# Designing a minibinder against an Enterococcus PRD domain

The target was a sequence from an Enterococcus PRD domain-containing protein: MHLTLMMTKIIQDVIGIIESELAITFKKDSFNYSRFITHLRHLIQRQVRDQQIFSDNSELYSTVRLQYPKVAACVDKIDAYFEKEYHWKYSDEEKLYLIMHINRVCAEN

The starting design was an 81-residue minibinder: SLMEKYRRKGKKMAKKLRRKIKYYEKKDSDVAFRFEQKLAQVNWLLKNLNSPRTVNMLRKLLAQVEKFIEKIDKEDAEAEQ

Structure prediction before any mutation:
Amino acid sequence: MHLTLMMTKIIQDVIGIIESELAITFKKDSFNYSRFITHLRHLIQRQVRDQQIFSDNSELYSTVRLQYPKVAACVDKIDAYFEKEYHWKYSDEEKLYLIMHINRVCAEN
Amino acid sequence: SLMEKYRRKGKKMAKKLRRKIKYYEKKDSDVAFRFEQKLAQVNWLLKNLNSPRTVNMLRKLLAQVEKFIEKIDKEDAEAEQ
């Protein structure tokens, strides 16, 4: 049960960071929100299971960060939250995915 | 041109990735999610395919994705034993 409560808390904290940093309010009954939560659960689960994804996408990550600076700054705060609260480290690949997915959700429902 | 060559290759890969997502979504949702990550990257580069730099990045990504597909399909085939 502690894992279920932990997951819920982490998701709530991350959603709070995004809404605050990007000045948005998620429509929690939307398809895009549900899909984002599913992806976020997978991201968290990999750290809980110690199953990290490794890929050399540093050039793409750097390029995408420059195009979406506000979303990139938001992801940096999420990364800092994970590091501070759980001592989790996320790869450029995983952070790149967060930037792309947050940007998609913010562009439409 | 080289740009149009990789635009065509990228579009083909995007279609292949959508098929892989559909195939794996009921078999292993984490695998399907990993293919969605690659699809997002391919689509971003297709949308931004406007310079020799982004053409080269797409070339590298397509090679990486092919190796990833081969690895996953091999693991799936072995699990069917």

The site on the target was mostly helical and included a polar stretch (Arg35, His39, His42, Arg46) and a more hydrophobic surface (Leu60, Leu96, Tyr97, Met100) flanked by Glu59 and Glu93. The binder met it with its second and third helices. All structures and outcomes here were predicted by computer, and none was measured. Each mutant was compared with the parent sequence, meaning the best design up to that point.

## Helix 3 and the surface around target Leu60

The first substitution, Met57Ser, replaced a binder methionine that lay against target Glu59, Leu60 and Thr63. Predicted binding was weaker, and the parent sequence stayed. Serine made no steady contact, and binder Arg53 lost its salt bridge to target Glu59. A new hydrogen bond from binder Asn48 to target Gln67 apparently could not make up for these losses.

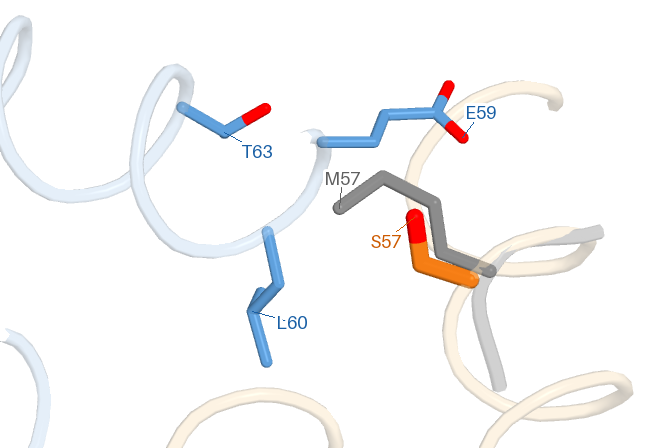
Met57Ser beside target Glu59, Leu60 and Thr63, with the old side chain in gray, the new one in orange and target residues in blue. Dashes in these pictures mark polar contacts in a single prediction; some don't hold up in repeat predictions, and the text doesn't count them.

## Helix 2 and the target's polar stretch

Phe33Asp exchanged a ring resting on target His39, His42, Arg46 and Tyr97 for a small acid. The mutant ranked higher and became the parent sequence. Asp33 formed a salt bridge with Arg46 and hydrogen bonds with His39 and Tyr97, while still touching His42. A carboxylate probably suited these polar neighbors better than a ring that could only lean on them.

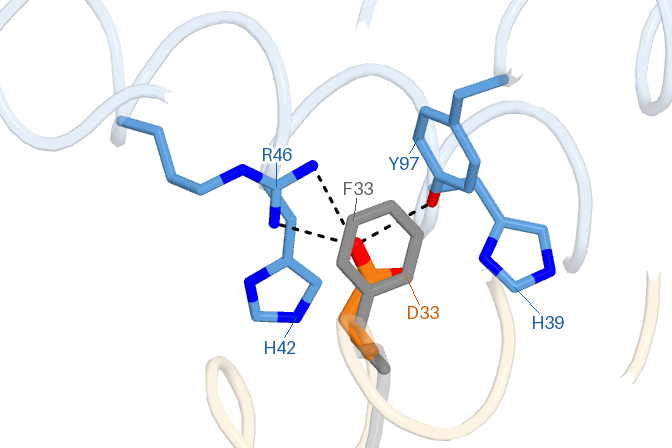
Phe33Asp among target His39, His42, Arg46 and Tyr97.

Asp33Glu lengthened the acid that bridged to target Arg46 and bonded to His39 and Tyr97. This was predicted to diminish binding, so aspartate stayed. Glutamate kept both hydrogen bonds but lost the salt bridge, suggesting that one extra methylene put the charge out of position.

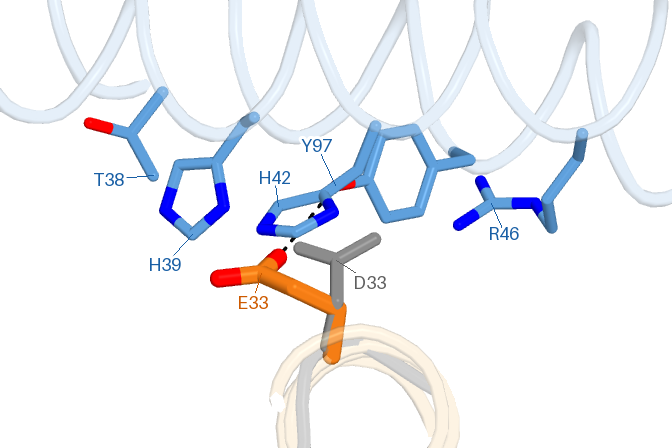
Asp33Glu among target His39, His42, Arg46 and Tyr97.

Binder Glu36, which paired with target Arg35 and touched His39, was shortened in Glu36Asp. The ranking hardly moved, and the substitution was dropped. Aspartate hydrogen-bonded to His39 and paired with target Arg104 instead, perhaps an even trade of one arginine for another.

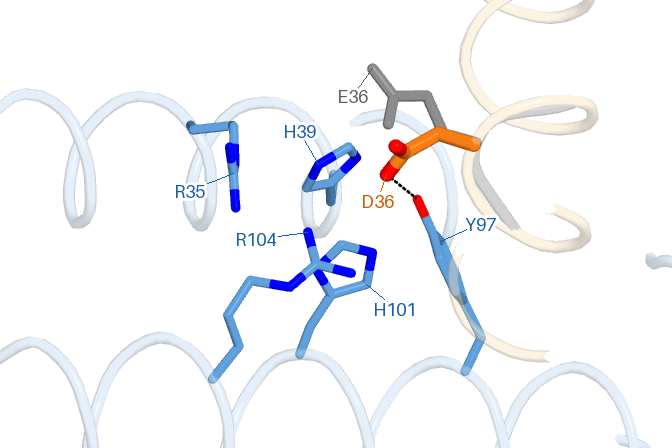
Glu36Asp near target Arg35, His39 and Arg104.

Asp30Glu extended a binder acid that lay against target Arg46 in a salt bridge. Predicted binding was about the same, so Asp30 remained. Glutamate preserved the bridge and added a hydrogen bond to target His42. Length seemed less critical here than at position 33.

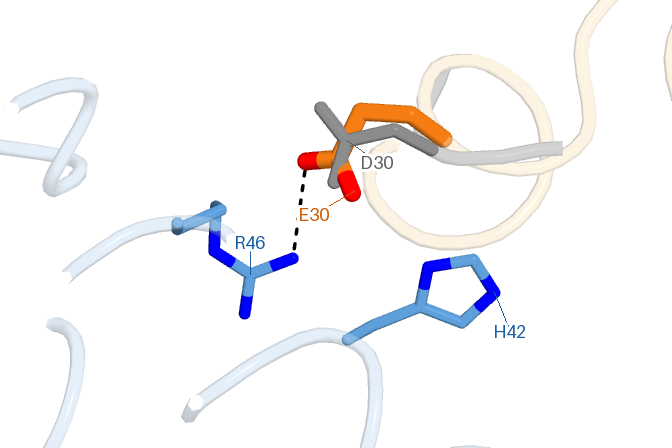
Asp30Glu beside target His42 and Arg46.

## Helix 3 opposite target Asn57 to Thr63

Met57His put a polar ring in place of the methionine touching target Glu59 and Leu60. It underperformed in silico and was discarded. Histidine kept both contacts and hydrogen-bonded to target Thr63, but binder Trp44 lost touch with Thr63, and binder Arg53 again lost its bridge to Glu59. The ring may have disturbed neighbors that a nonpolar chain supported.

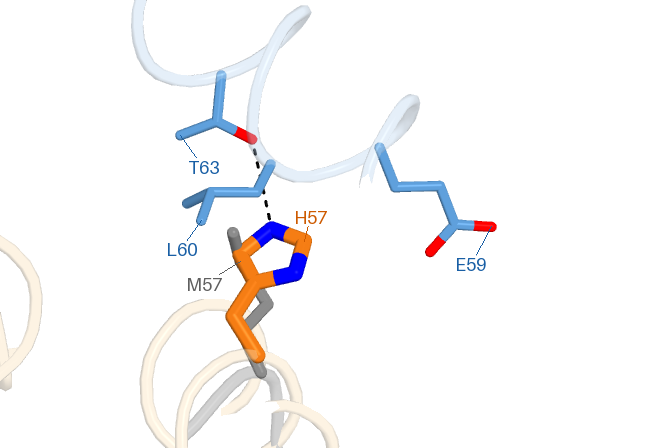
Met57His beside target Glu59, Leu60 and Thr63.

Leu61Gln altered a binder residue that only grazed target Asn57. The mutant ranked level with the parent sequence and was not kept. Glutamine merely brushed Asn57 and target Leu60, so this position was probably peripheral. New hydrogen bonds from binder Trp44 and Gln64 brought no evident benefit.

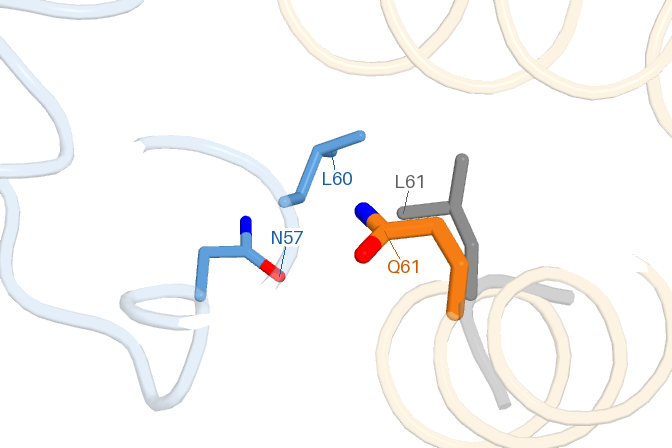
Leu61Gln near target Asn57 and Leu60.

## The middle of helix 2 and target Met100

Gln37Phe and Ala40Leu were made together. Binder Gln37 had hydrogen-bonded to target Glu93 and lain against Tyr97, while Ala40 scarcely reached target Met100. The pair was predicted to boost binding, and both entered the parent sequence. Phe37 contacted target Glu93, Leu96, Tyr97 and Met100, and Leu40 covered Met100 and His101. Meanwhile, binder Asp30 switched its salt bridge to target Arg49, and binder Glu36 to target Arg104. Greater burial of nonpolar surface was the likely gain, though neither substitution could be credited alone.

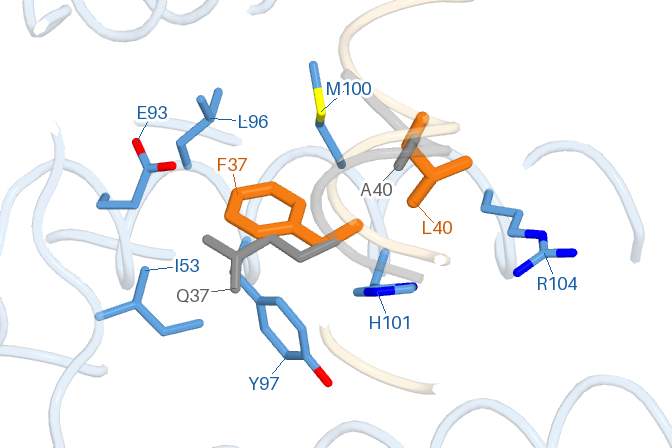
Gln37Phe and Ala40Leu against target Glu93, Leu96, Tyr97, Met100 and His101.

Leu40Phe enlarged the side chain lying on target Met100 and His101. Predicted binding was much weaker, and leucine stayed. Phenylalanine touched only Met100, binder Gln41 lost its contact with that residue, and binder Trp44 lost its hydrogen bond and packing with target Tyr68. The ring was probably too bulky or rigid for the space.

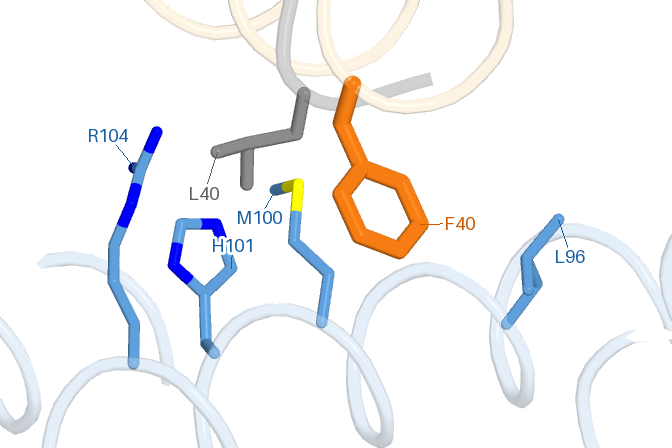
Leu40Phe beside target Met100 and His101.

Phe37Arg and Leu40Arg placed positive charges at the two binder positions covering target Glu93, Leu96, Tyr97, Met100 and His101. The mutant ranked far lower and was rejected. Arg37 formed salt bridges with target Glu93 and Glu94 but left Leu96 and Met100 and sat near target Arg46. Arg40 approached target Arg35 and Arg104. Repulsion and lost nonpolar contact plausibly outweighed the new bridges, although the two substitutions' effects could not be separated.

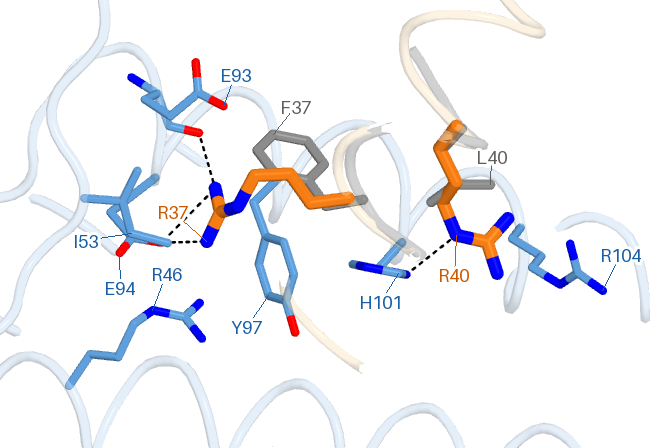
Phe37Arg and Leu40Arg among target Arg46, Glu93, Glu94, Tyr97, His101 and Arg104.

## Contacts on either side of the center

Met57Ile introduced a branched side chain where methionine met target Glu59, Leu60 and Thr63. It performed comparably in silico, and methionine remained. Isoleucine still touched Glu59 and Leu60, and binder Arg53 kept its salt bridge. Taken with serine and histidine, this suggested that the position preferred a sizable aliphatic group.

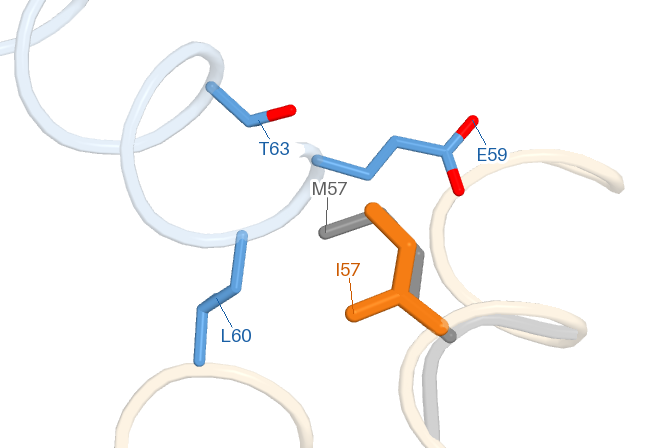
Met57Ile beside target Glu59, Leu60 and Thr63.

Ser29Asp added an acid where binder serine made only glancing contact with target His42. Predicted binding was essentially unchanged, so serine stayed. Aspartate lay against His42 and hydrogen-bonded to it, but such a bond at the interface's edge may have offered little over one to water.

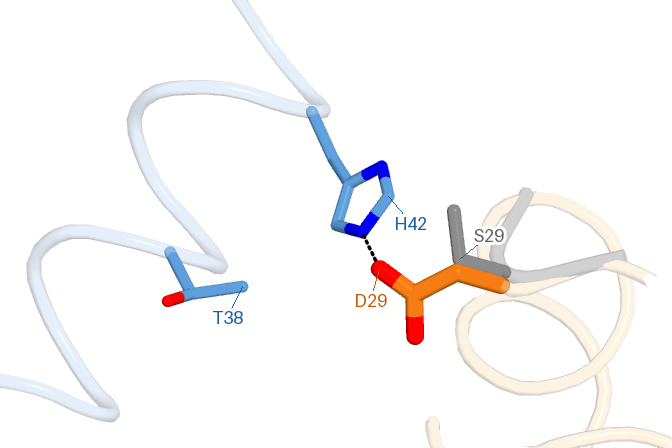
Ser29Asp near target Thr38 and His42.

## Helix 2 across the site

Leu40Pro replaced the leucine covering target Met100 and His101. The mutant was expected to be a far weaker binder and was discarded. Proline reached only Met100, and binder Phe37 came away from target Leu96 and Met100. Lacking a backbone amide hydrogen, proline probably distorted the helix that presented both side chains.

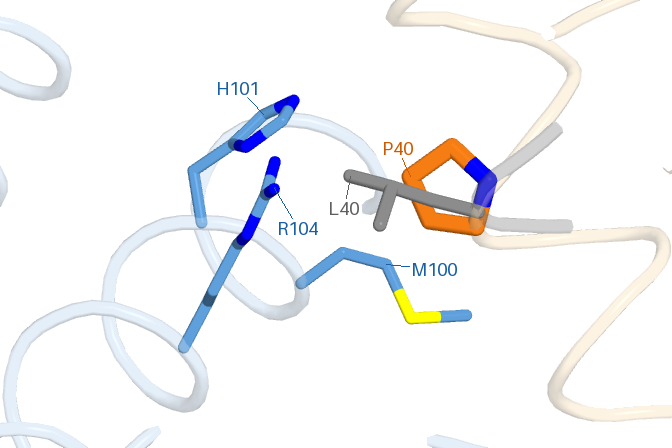
Leu40Pro near target Met100, His101 and Arg104.

Asp33Lys reversed the charge of the residue linked to target His39, Arg46 and Tyr97. It underperformed badly in silico, and Asp33 was retained. Lysine only rested on target His39 and His42, with the salt bridge and both hydrogen bonds gone. This reinforced the inference that the spot called for a short acid.

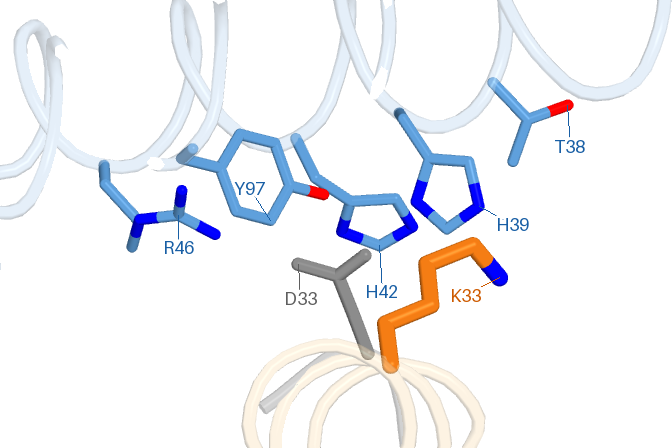
Asp33Lys among target His39, His42, Arg46 and Tyr97.

Glu36Gly removed the binder side chain paired with target Arg104. The mutant ranked about the same and was not adopted. Glycine made no lasting contact, so, consistent with the aspartate mutant, salt bridges from this position seemed to contribute little.

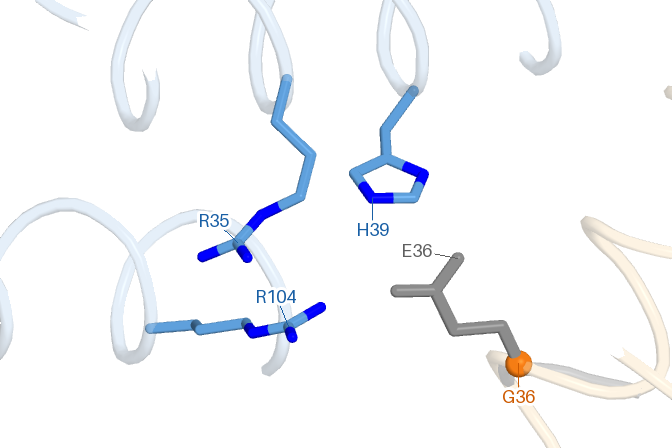
Glu36Gly near target Arg35, His39 and Arg104.

Gln41Asp was combined with Glu78Ala. Binder Gln41 had lain against target Leu60, Leu96 and Met100, whereas Glu78 had no steady target contact. Predicted binding was much weaker, and neither substitution was kept. Asp41 hydrogen-bonded to target Asn57 but left Leu96 and Met100 and carried its negative charge close to target Glu93. Ala78 also stayed clear of the target. Repulsion and poorer packing at position 41 were the likelier causes, though an effect of Glu78Ala could not be excluded.

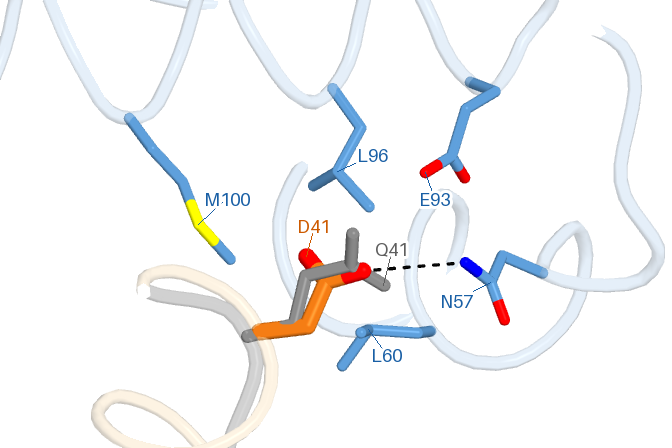
Gln41Asp among target Asn57, Leu60, Glu93, Leu96 and Met100.

## The whole interface

The best design carried Phe33Asp, Gln37Phe and Ala40Leu. It ranked far higher than the starting design, and its interface was predicted with confidence.

Its sequence was: SLMEKYRRKGKKMAKKLRRKIKYYEKKDSDVADRFEFKLLQVNWLLKNLNSPRTVNMLRKLLAQVEKFIEKIDKEDAEAEQ

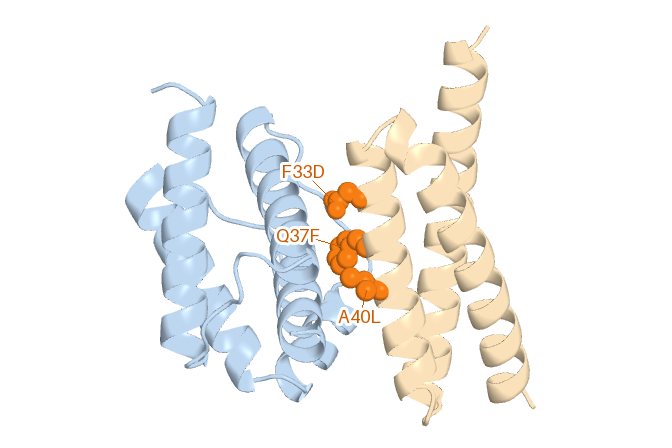
The final complex, with the target in pale blue, the binder in pale orange and side chains that differ from the start as orange spheres.

The predictions favored a nonpolar center with a precisely placed acid beside it. Binder position 33 was best served by aspartate, facing target His39, Arg46 and Tyr97. Phenylalanine at 37 and leucine at 40 together covered the surface around target Met100, with neutral Gln41 alongside, and position 57 suited methionine or isoleucine against target Leu60. Binder Trp44, Leu45 and Arg53 also made contacts but were never varied. Positions 29, 30, 36 and 61 tolerated the substitutions tried.

The predictions argued against a longer acid or a lysine at 33, phenylalanine or proline at 40, and serine or histidine at 57. On the evidence of double mutants, they also discouraged arginines at 37 and 40 and probably an acid at 41, each of which brought a charge close to a like charge on the target.